Q: The target is a Pseudomonas lysozyme inhibitor LprI-like N-terminal domain-containing protein.

Target sequence: MIARFIVVMLFGFGVCYADSVYPDLCLSGGMDSQDVYECSKYKVEGAGKVLNDIYKDLNNRISIEYKADPKLGEELREYIKKSQRAWINLRDANCAIESFVISPETQAFETIRNNCVARESIERARYLKSLRF

Starting minibinder: KYSEEEKRLVNRAFSLAVAFKKIAKEKGITDPEEIKREGEKYLREEMGNPSARAFLLFEFFVNH

The predicted pose of the binder on its target:
């Protein structure tokens, strides 16, 4: 009986495995338009997490590197924050241009915009990761 | 800003472009001029008499 319940506990692992299928959906060569749309939402979420992690790491690196002069480090973080806010506005405007021909409130529109946002976010993350002080 | 008919056309053209890109990949079609020619042939076969708007949307989705 205990061994059966251990196998049932591995059934919970199967549910977690099902939740991980979304990355595999994006890697499928046989995606239809619904799959492409669902994948675009996943790409935005994944790219957003990558960018947020890089941004957090950047702020932590600044705190460590400027430990001896915390006021100077805070000034640098304020420039980084200003840069990030400006970048968000630029990204949104550029993605509006890219999706301009597509009717809003369609899956096709959201797909084009989501892919644009994801691509721009990965490029931004590379820039922030490259920063040295 | 767009009618329900336009939204249906957008979704239809998107679906057809995704299907066409899969076919083109399977056949190894990579030349941009061949993609355009074969894509237009595909769209006519699927829609019969596509509007100019349908071709514009389809070509946009094939290239994005």
């Amino acid at each position: 009986m205990i061994a059966r319940f251990i196998v049932v506990m591995l059934f919970g692992f199967g549910v977690c495995y099902a939740d991980s299928v979304y990355p595999d959906l994006c890697l499928s060569g046989g995606m239809d338009s619904q799959d492409v749309y669902e994948c675009s939402k996943y790409k935005v979420e994944g790219a957003g997490k990558v960018l947020n992690d890089i941004y957090k790491d950047l702020n932590n690196r600044i705190s460590i590197e400027y430990k001896a002069d915390p006021k100077l480090g805070e000034e640098l973080r304020e420039y980084i924050k200003k840069s990030q806010r400006a970048w968000i506005n630029l990204r949104d405007a550029n993605c509006a241009i890219e999706s301009f021909v597509i009717s809003p409130e369609t899956q096709a529109f959201e797909t084009i915009r989501n892919n644009c946002v994801a691509r721009e976010s990965i490029e931004r993350a590379r820039y922030l990761k490259s920063l040295r002080f | 800003k767009y009618s329900e008919e336009e939204k249906r056309l957008v979704n239809r053209a998107f679906s057809l472009a995704v299907a066409f890109k899969k076919i083109a990949k399977e056949k190894g079609i990579t030349d941009p001029e061949e993609i355009k020619r074969e894509g237009e042939k595909y769209l006519r076969e699927e829609m019969g008499n596509p509007s100019a708007r349908a071709f514009l949307l389809f070509e946009f989705f094939v290239n994005h």

All structures and outcomes here are computed predictions, with nothing measured in a lab. Does the first step, E6→V/F60→L in the binder, leave binding unchanged?

A: No, predicted binding goes down. In the parent sequence, the binder's F60 on helix 3 rests against the target's hydrophobic V101, I102 and I112, while E6 on helix 1 only grazes target S103. The variant has no reliably modelled placement. Leucine may cover that patch less fully, though either edit could be responsible.

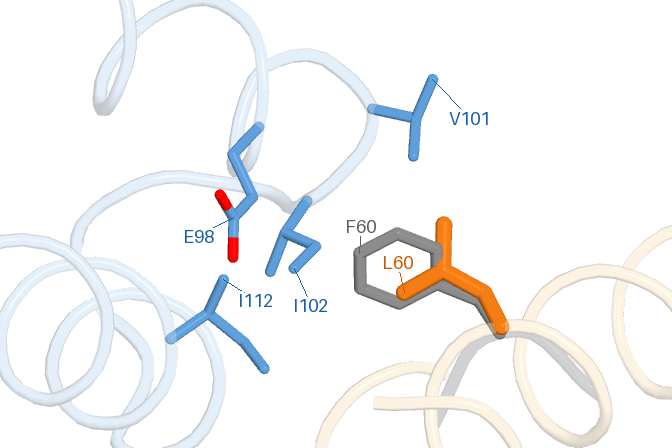
F60→L beside target E98, V101, I102 and I112, with the old side chain gray, the new one orange and target residues blue. Dashes in these pictures mark polar contacts in a single prediction; the text goes by what most predictions agree on, which may be fewer bonds.

Q: Is E6→L/K7→I likely to make the binder stickier?

A: No, it is predicted to be less sticky. The binder's K7 forms a salt bridge with target E105 and lies against T106. The new contacts are uncertain, but isoleucine cannot pair with a charge, which may contribute.

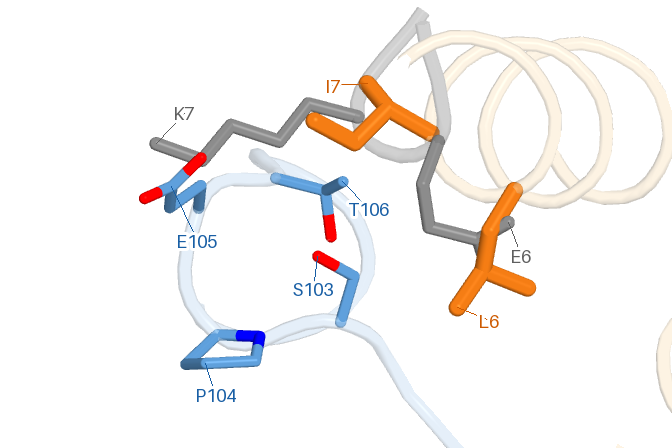
E6→L/K7→I near target S103, P104, E105 and T106.

Q: Does Y2→L/F60→I reduce binding?

A: Yes, predicted binding falls. Two aromatic rings go at once: Y2, in a binder loop against target S103 and P104, and F60 on the hydrophobic patch. Smaller side chains may fill these sites poorly, but there is no dependable pose to confirm it.

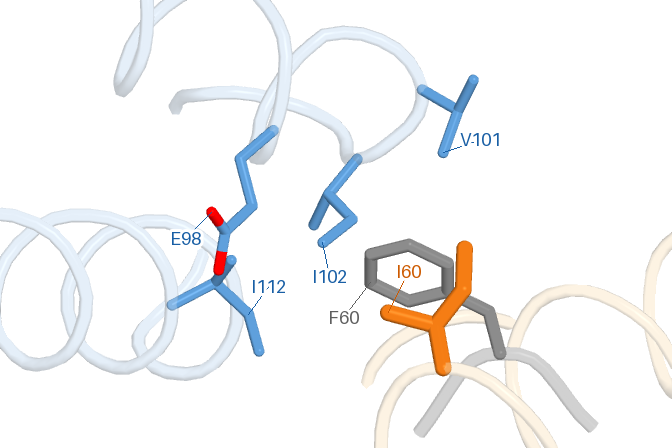
F60→I with target E98, V101, I102 and I112.

Q: In what direction, if any, would F14→V/F61→V move binding?

A: Downward, by prediction. The binder's F14 on helix 1 spans target S33, V36, A108 and T111, and its F61 on helix 3 meets I102, A108 and I112. The variant's placement is unclear, but valines are probably too short to reach as far.

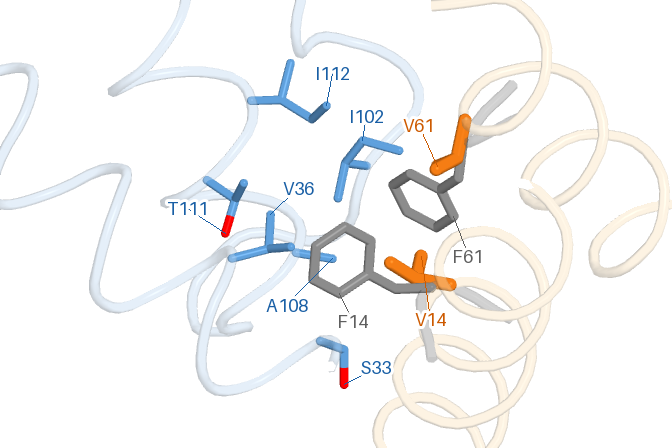
F14→V/F61→V laid onto the parent's pose, with target S33, V36, I102, A108, T111 and I112.

Q: Does K7→E/F14→L compromise recognition of the target?

A: Yes, predicted recognition suffers badly, and no clear pose emerges. Glutamate would put a negative charge near target E105, plausibly turning attraction into repulsion, while leucine gives up the broad ring of F14.

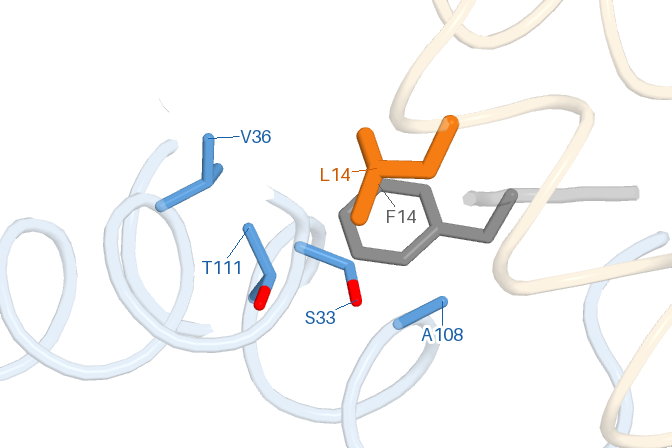
F14→L among target S33, V36, A108 and T111.

Q: Does K7→Y/F14→M leave binding as it is?

A: No, computed binding drops sharply. Neutral tyrosine cannot keep the salt bridge to target E105, and methionine is narrower and more flexible than phenylalanine. Both losses may matter, although the new contacts are unresolved.

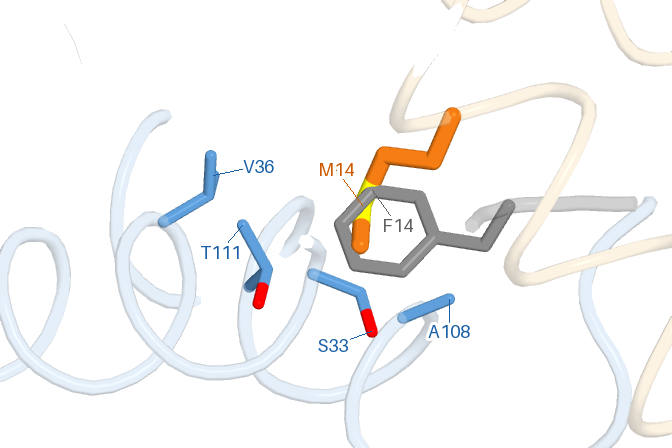
F14→M among target S33, V36, A108 and T111.

Q: Is F14→I/V18→T likely to make the binder stickier?

A: No, it is expected to be far less sticky. The binder's V18 sits a helical turn from F14, against target D32, S33 and V36. Threonine adds polarity just as the neighboring ring is lost, which may weaken their shared surface. Where the variant would sit is uncertain.

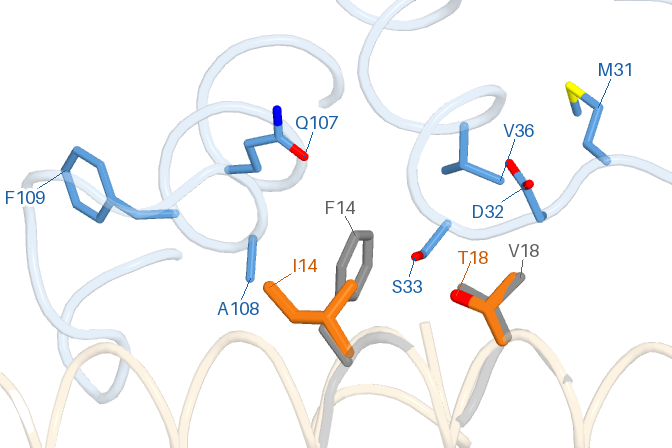
F14→I/V18→T laid onto the parent's pose, with target residues including D32, S33, V36 and A108.

Q: Does F14→L/V18→L reduce binding?

A: Yes, modelled binding is reduced, with no trustworthy pose. Both positions stay hydrophobic, suggesting that the surface around target S33 and V36 needs a particular shape as well as nonpolar character.

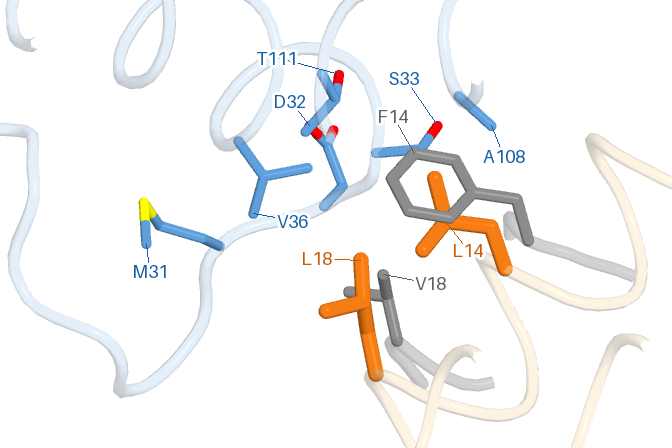
F14→L/V18→L near target D32, S33, V36, A108 and T111.

Q: Which way, if any, would S15→A move binding?

A: Predicted binding stays about level, so the edit is not kept. Serine and alanine at this helix 1 position both just brush target S33, so the hydroxyl seems dispensable. The binder's K7 gains packing against target E105 without evident benefit.

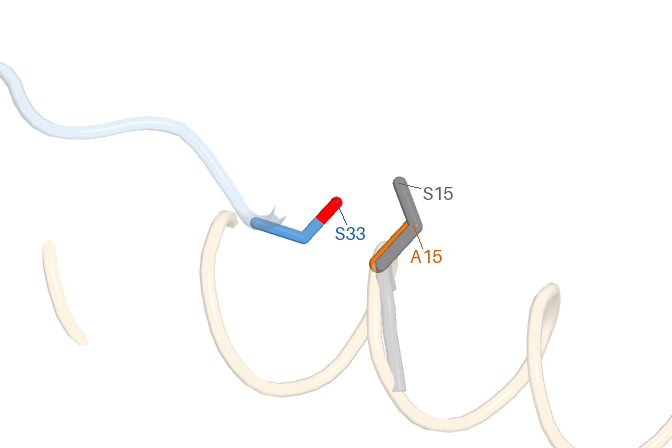
S15→A beside target S33.

Q: Does F14→M alone compromise recognition?

A: Yes, predicted recognition is compromised, and here the loss belongs to position 14. Methionine's contacts cannot be assigned, but a flexible chain probably replaces the flat ring poorly between target V36 and A108.

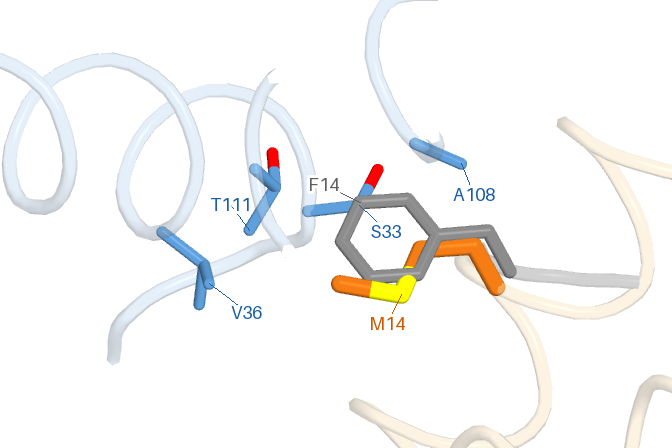
F14→M with target S33, V36, A108 and T111.

Q: Does F14→Y leave binding unchanged?

A: No, computed binding goes down. Tyrosine keeps the ring and adds only a hydroxyl. With no reliable pose, one can only infer that the site lacks room or a hydrogen-bond partner for it.

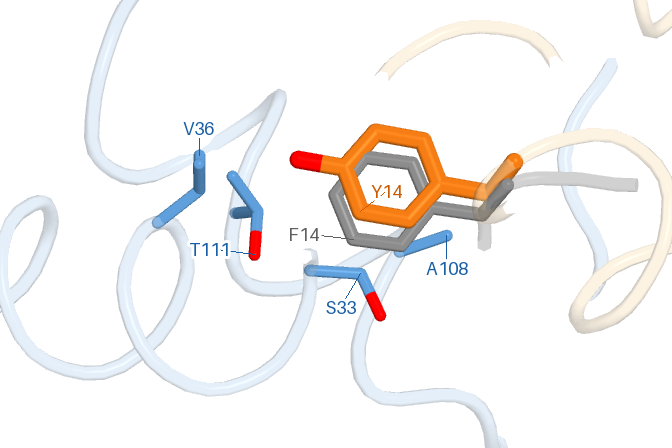
F14→Y with target S33, V36, A108 and T111.

Q: Is E6→S likely to make the binder stickier?

A: Yes, it is predicted to be stickier. Where glutamate only skims target S103, serine forms a hydrogen bond with it. A short polar side chain seems to suit the approach to this target loop, and S6 enters the parent sequence.

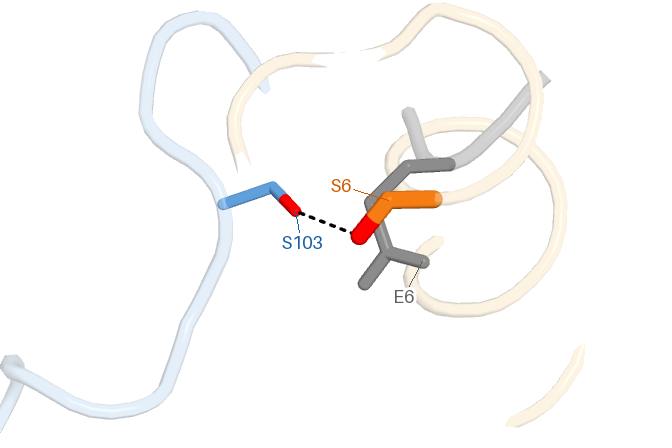
E6→S beside target S103.

Q: Does V10→A/L56→F reduce binding?

A: No, predicted binding rises greatly, and both edits carry forward. On binder helix 3, L56 has no steady contact, whereas F56 presses against target V101. On helix 1, V10 packs against target S103 and T106, while alanine only lightly touches them, I102 and A108.

Nearby, the binder's N11 gains a hydrogen bond to the backbone of target Q107, K7 now leans on target S103, and S6 trades its earlier bond with S103 for a backbone hydrogen bond. Alanine may let the loop settle closer as the new ring extends the hydrophobic contact, but neither edit is tested alone.

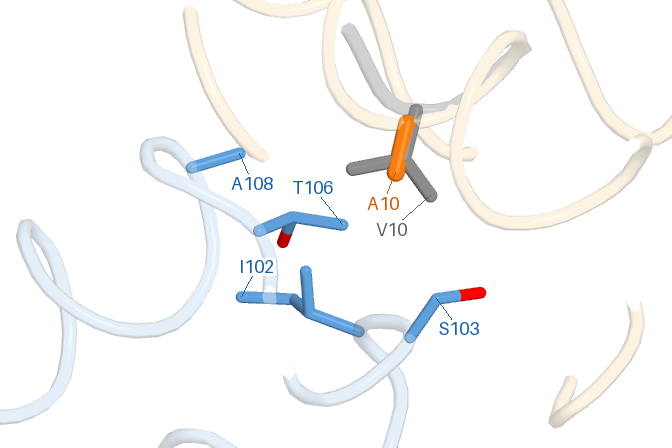
V10→A near target I102, S103, T106 and A108.

Q: In what direction, if any, would R53→V/L57→V move binding?

A: Steeply downward, in the prediction. On binder helix 3, R53 hydrogen-bonds to the backbone of target V101, which L57 only grazes. The variant cannot be placed with confidence, but valine's side chain cannot supply that bond, a plausible part of the loss.

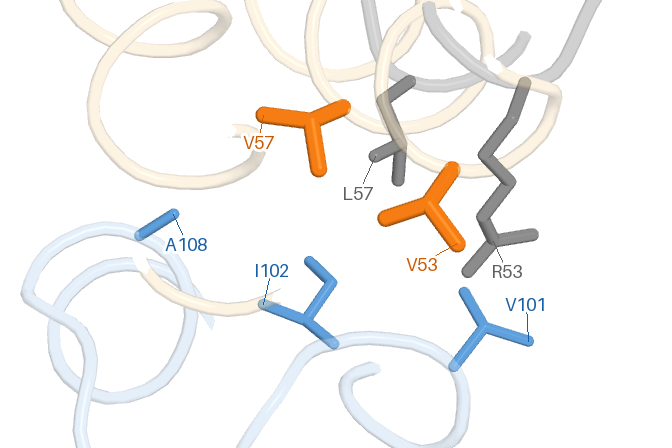
R53→V/L57→V near target V101, I102 and A108.

Q: Does F14→Y/K22→V compromise recognition?

A: Yes, modelled recognition is severely compromised, leaving no dependable pose. Tyrosine is already unfavorable alone in the starting design, and valine may fall short of target G30 and M31, which K22 reaches from binder helix 1. The parent sequence has since changed, so the share due to K22→V is unclear.

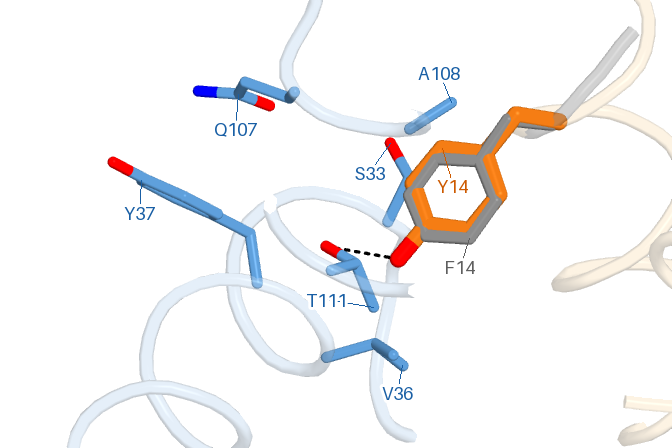
F14→Y among target S33, V36, Y37, Q107, A108 and T111.

Q: Does N11→D/S15→A leave binding unchanged?

A: No, predicted binding goes up, and both edits are kept. The contacts do not explain why: like asparagine, D11 on binder helix 1 lies against target T106 and hydrogen-bonds to the backbone of Q107 and A108, and A15 still just brushes target S33. A negative charge may better suit the backbone NH groups at the start of that target helix. S15→A alone is about neutral in the starting design, which hints at D11 without proving it.

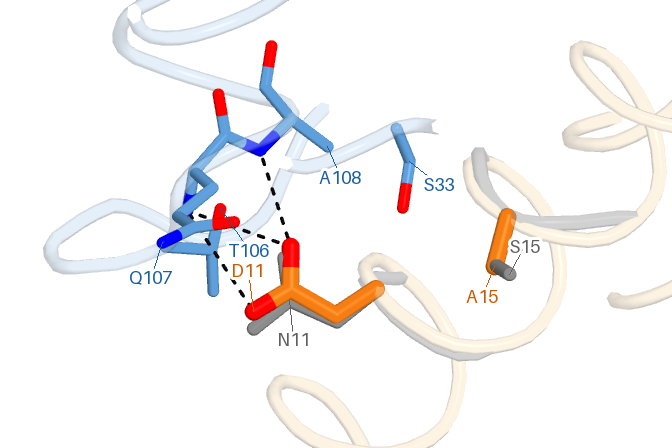
N11→D/S15→A with target S33, T106, Q107 and A108.

Q: Which design comes out best overall?

A: The one carrying E6→S/V10→A/N11→D/S15→A/L56→F, which has a confidently modelled interface and is predicted to bind far better than the start.

Its sequence: KYSEESKRLADRAFALAVAFKKIAKEKGITDPEEIKREGEKYLREEMGNPSARAFFLFEFFVNH

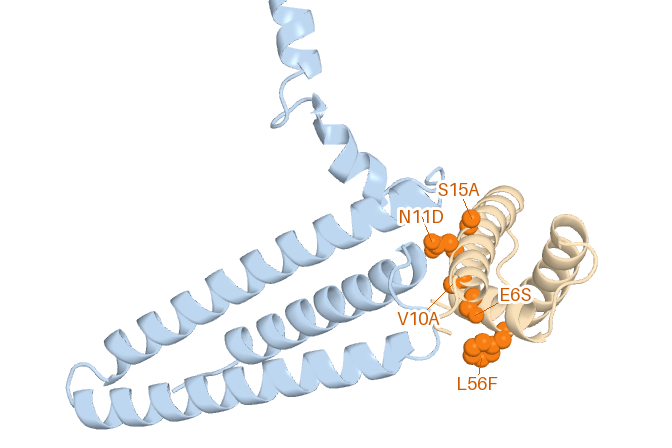
The whole final complex, with the target pale blue, the binder pale orange and side chains that differ from the start as orange spheres.

Q: What does this target want from a binder?

A: The predictions favor phenylalanine at binder position 14, spanning target S33, V36, A108 and T111, with V18 alongside. They also favor aromatic rings at 56, 60 and 61 over the patch formed by target V101, I102 and I112, although that evidence comes from paired edits.

Around this core, the favored design has polar partners for the target's loop and the helix that follows: S6 for target S103, positive K7 for E105, D11 for the backbone of Q107 and A108, and R53 for the backbone of V101. Small alanines fit at binder positions 10 and 15.

The predictions argue against replacing F14, even with tyrosine or methionine. Less directly, they discourage shrinking the binder's Y2, F60 or F61, or giving up the polar contacts of K7 and R53.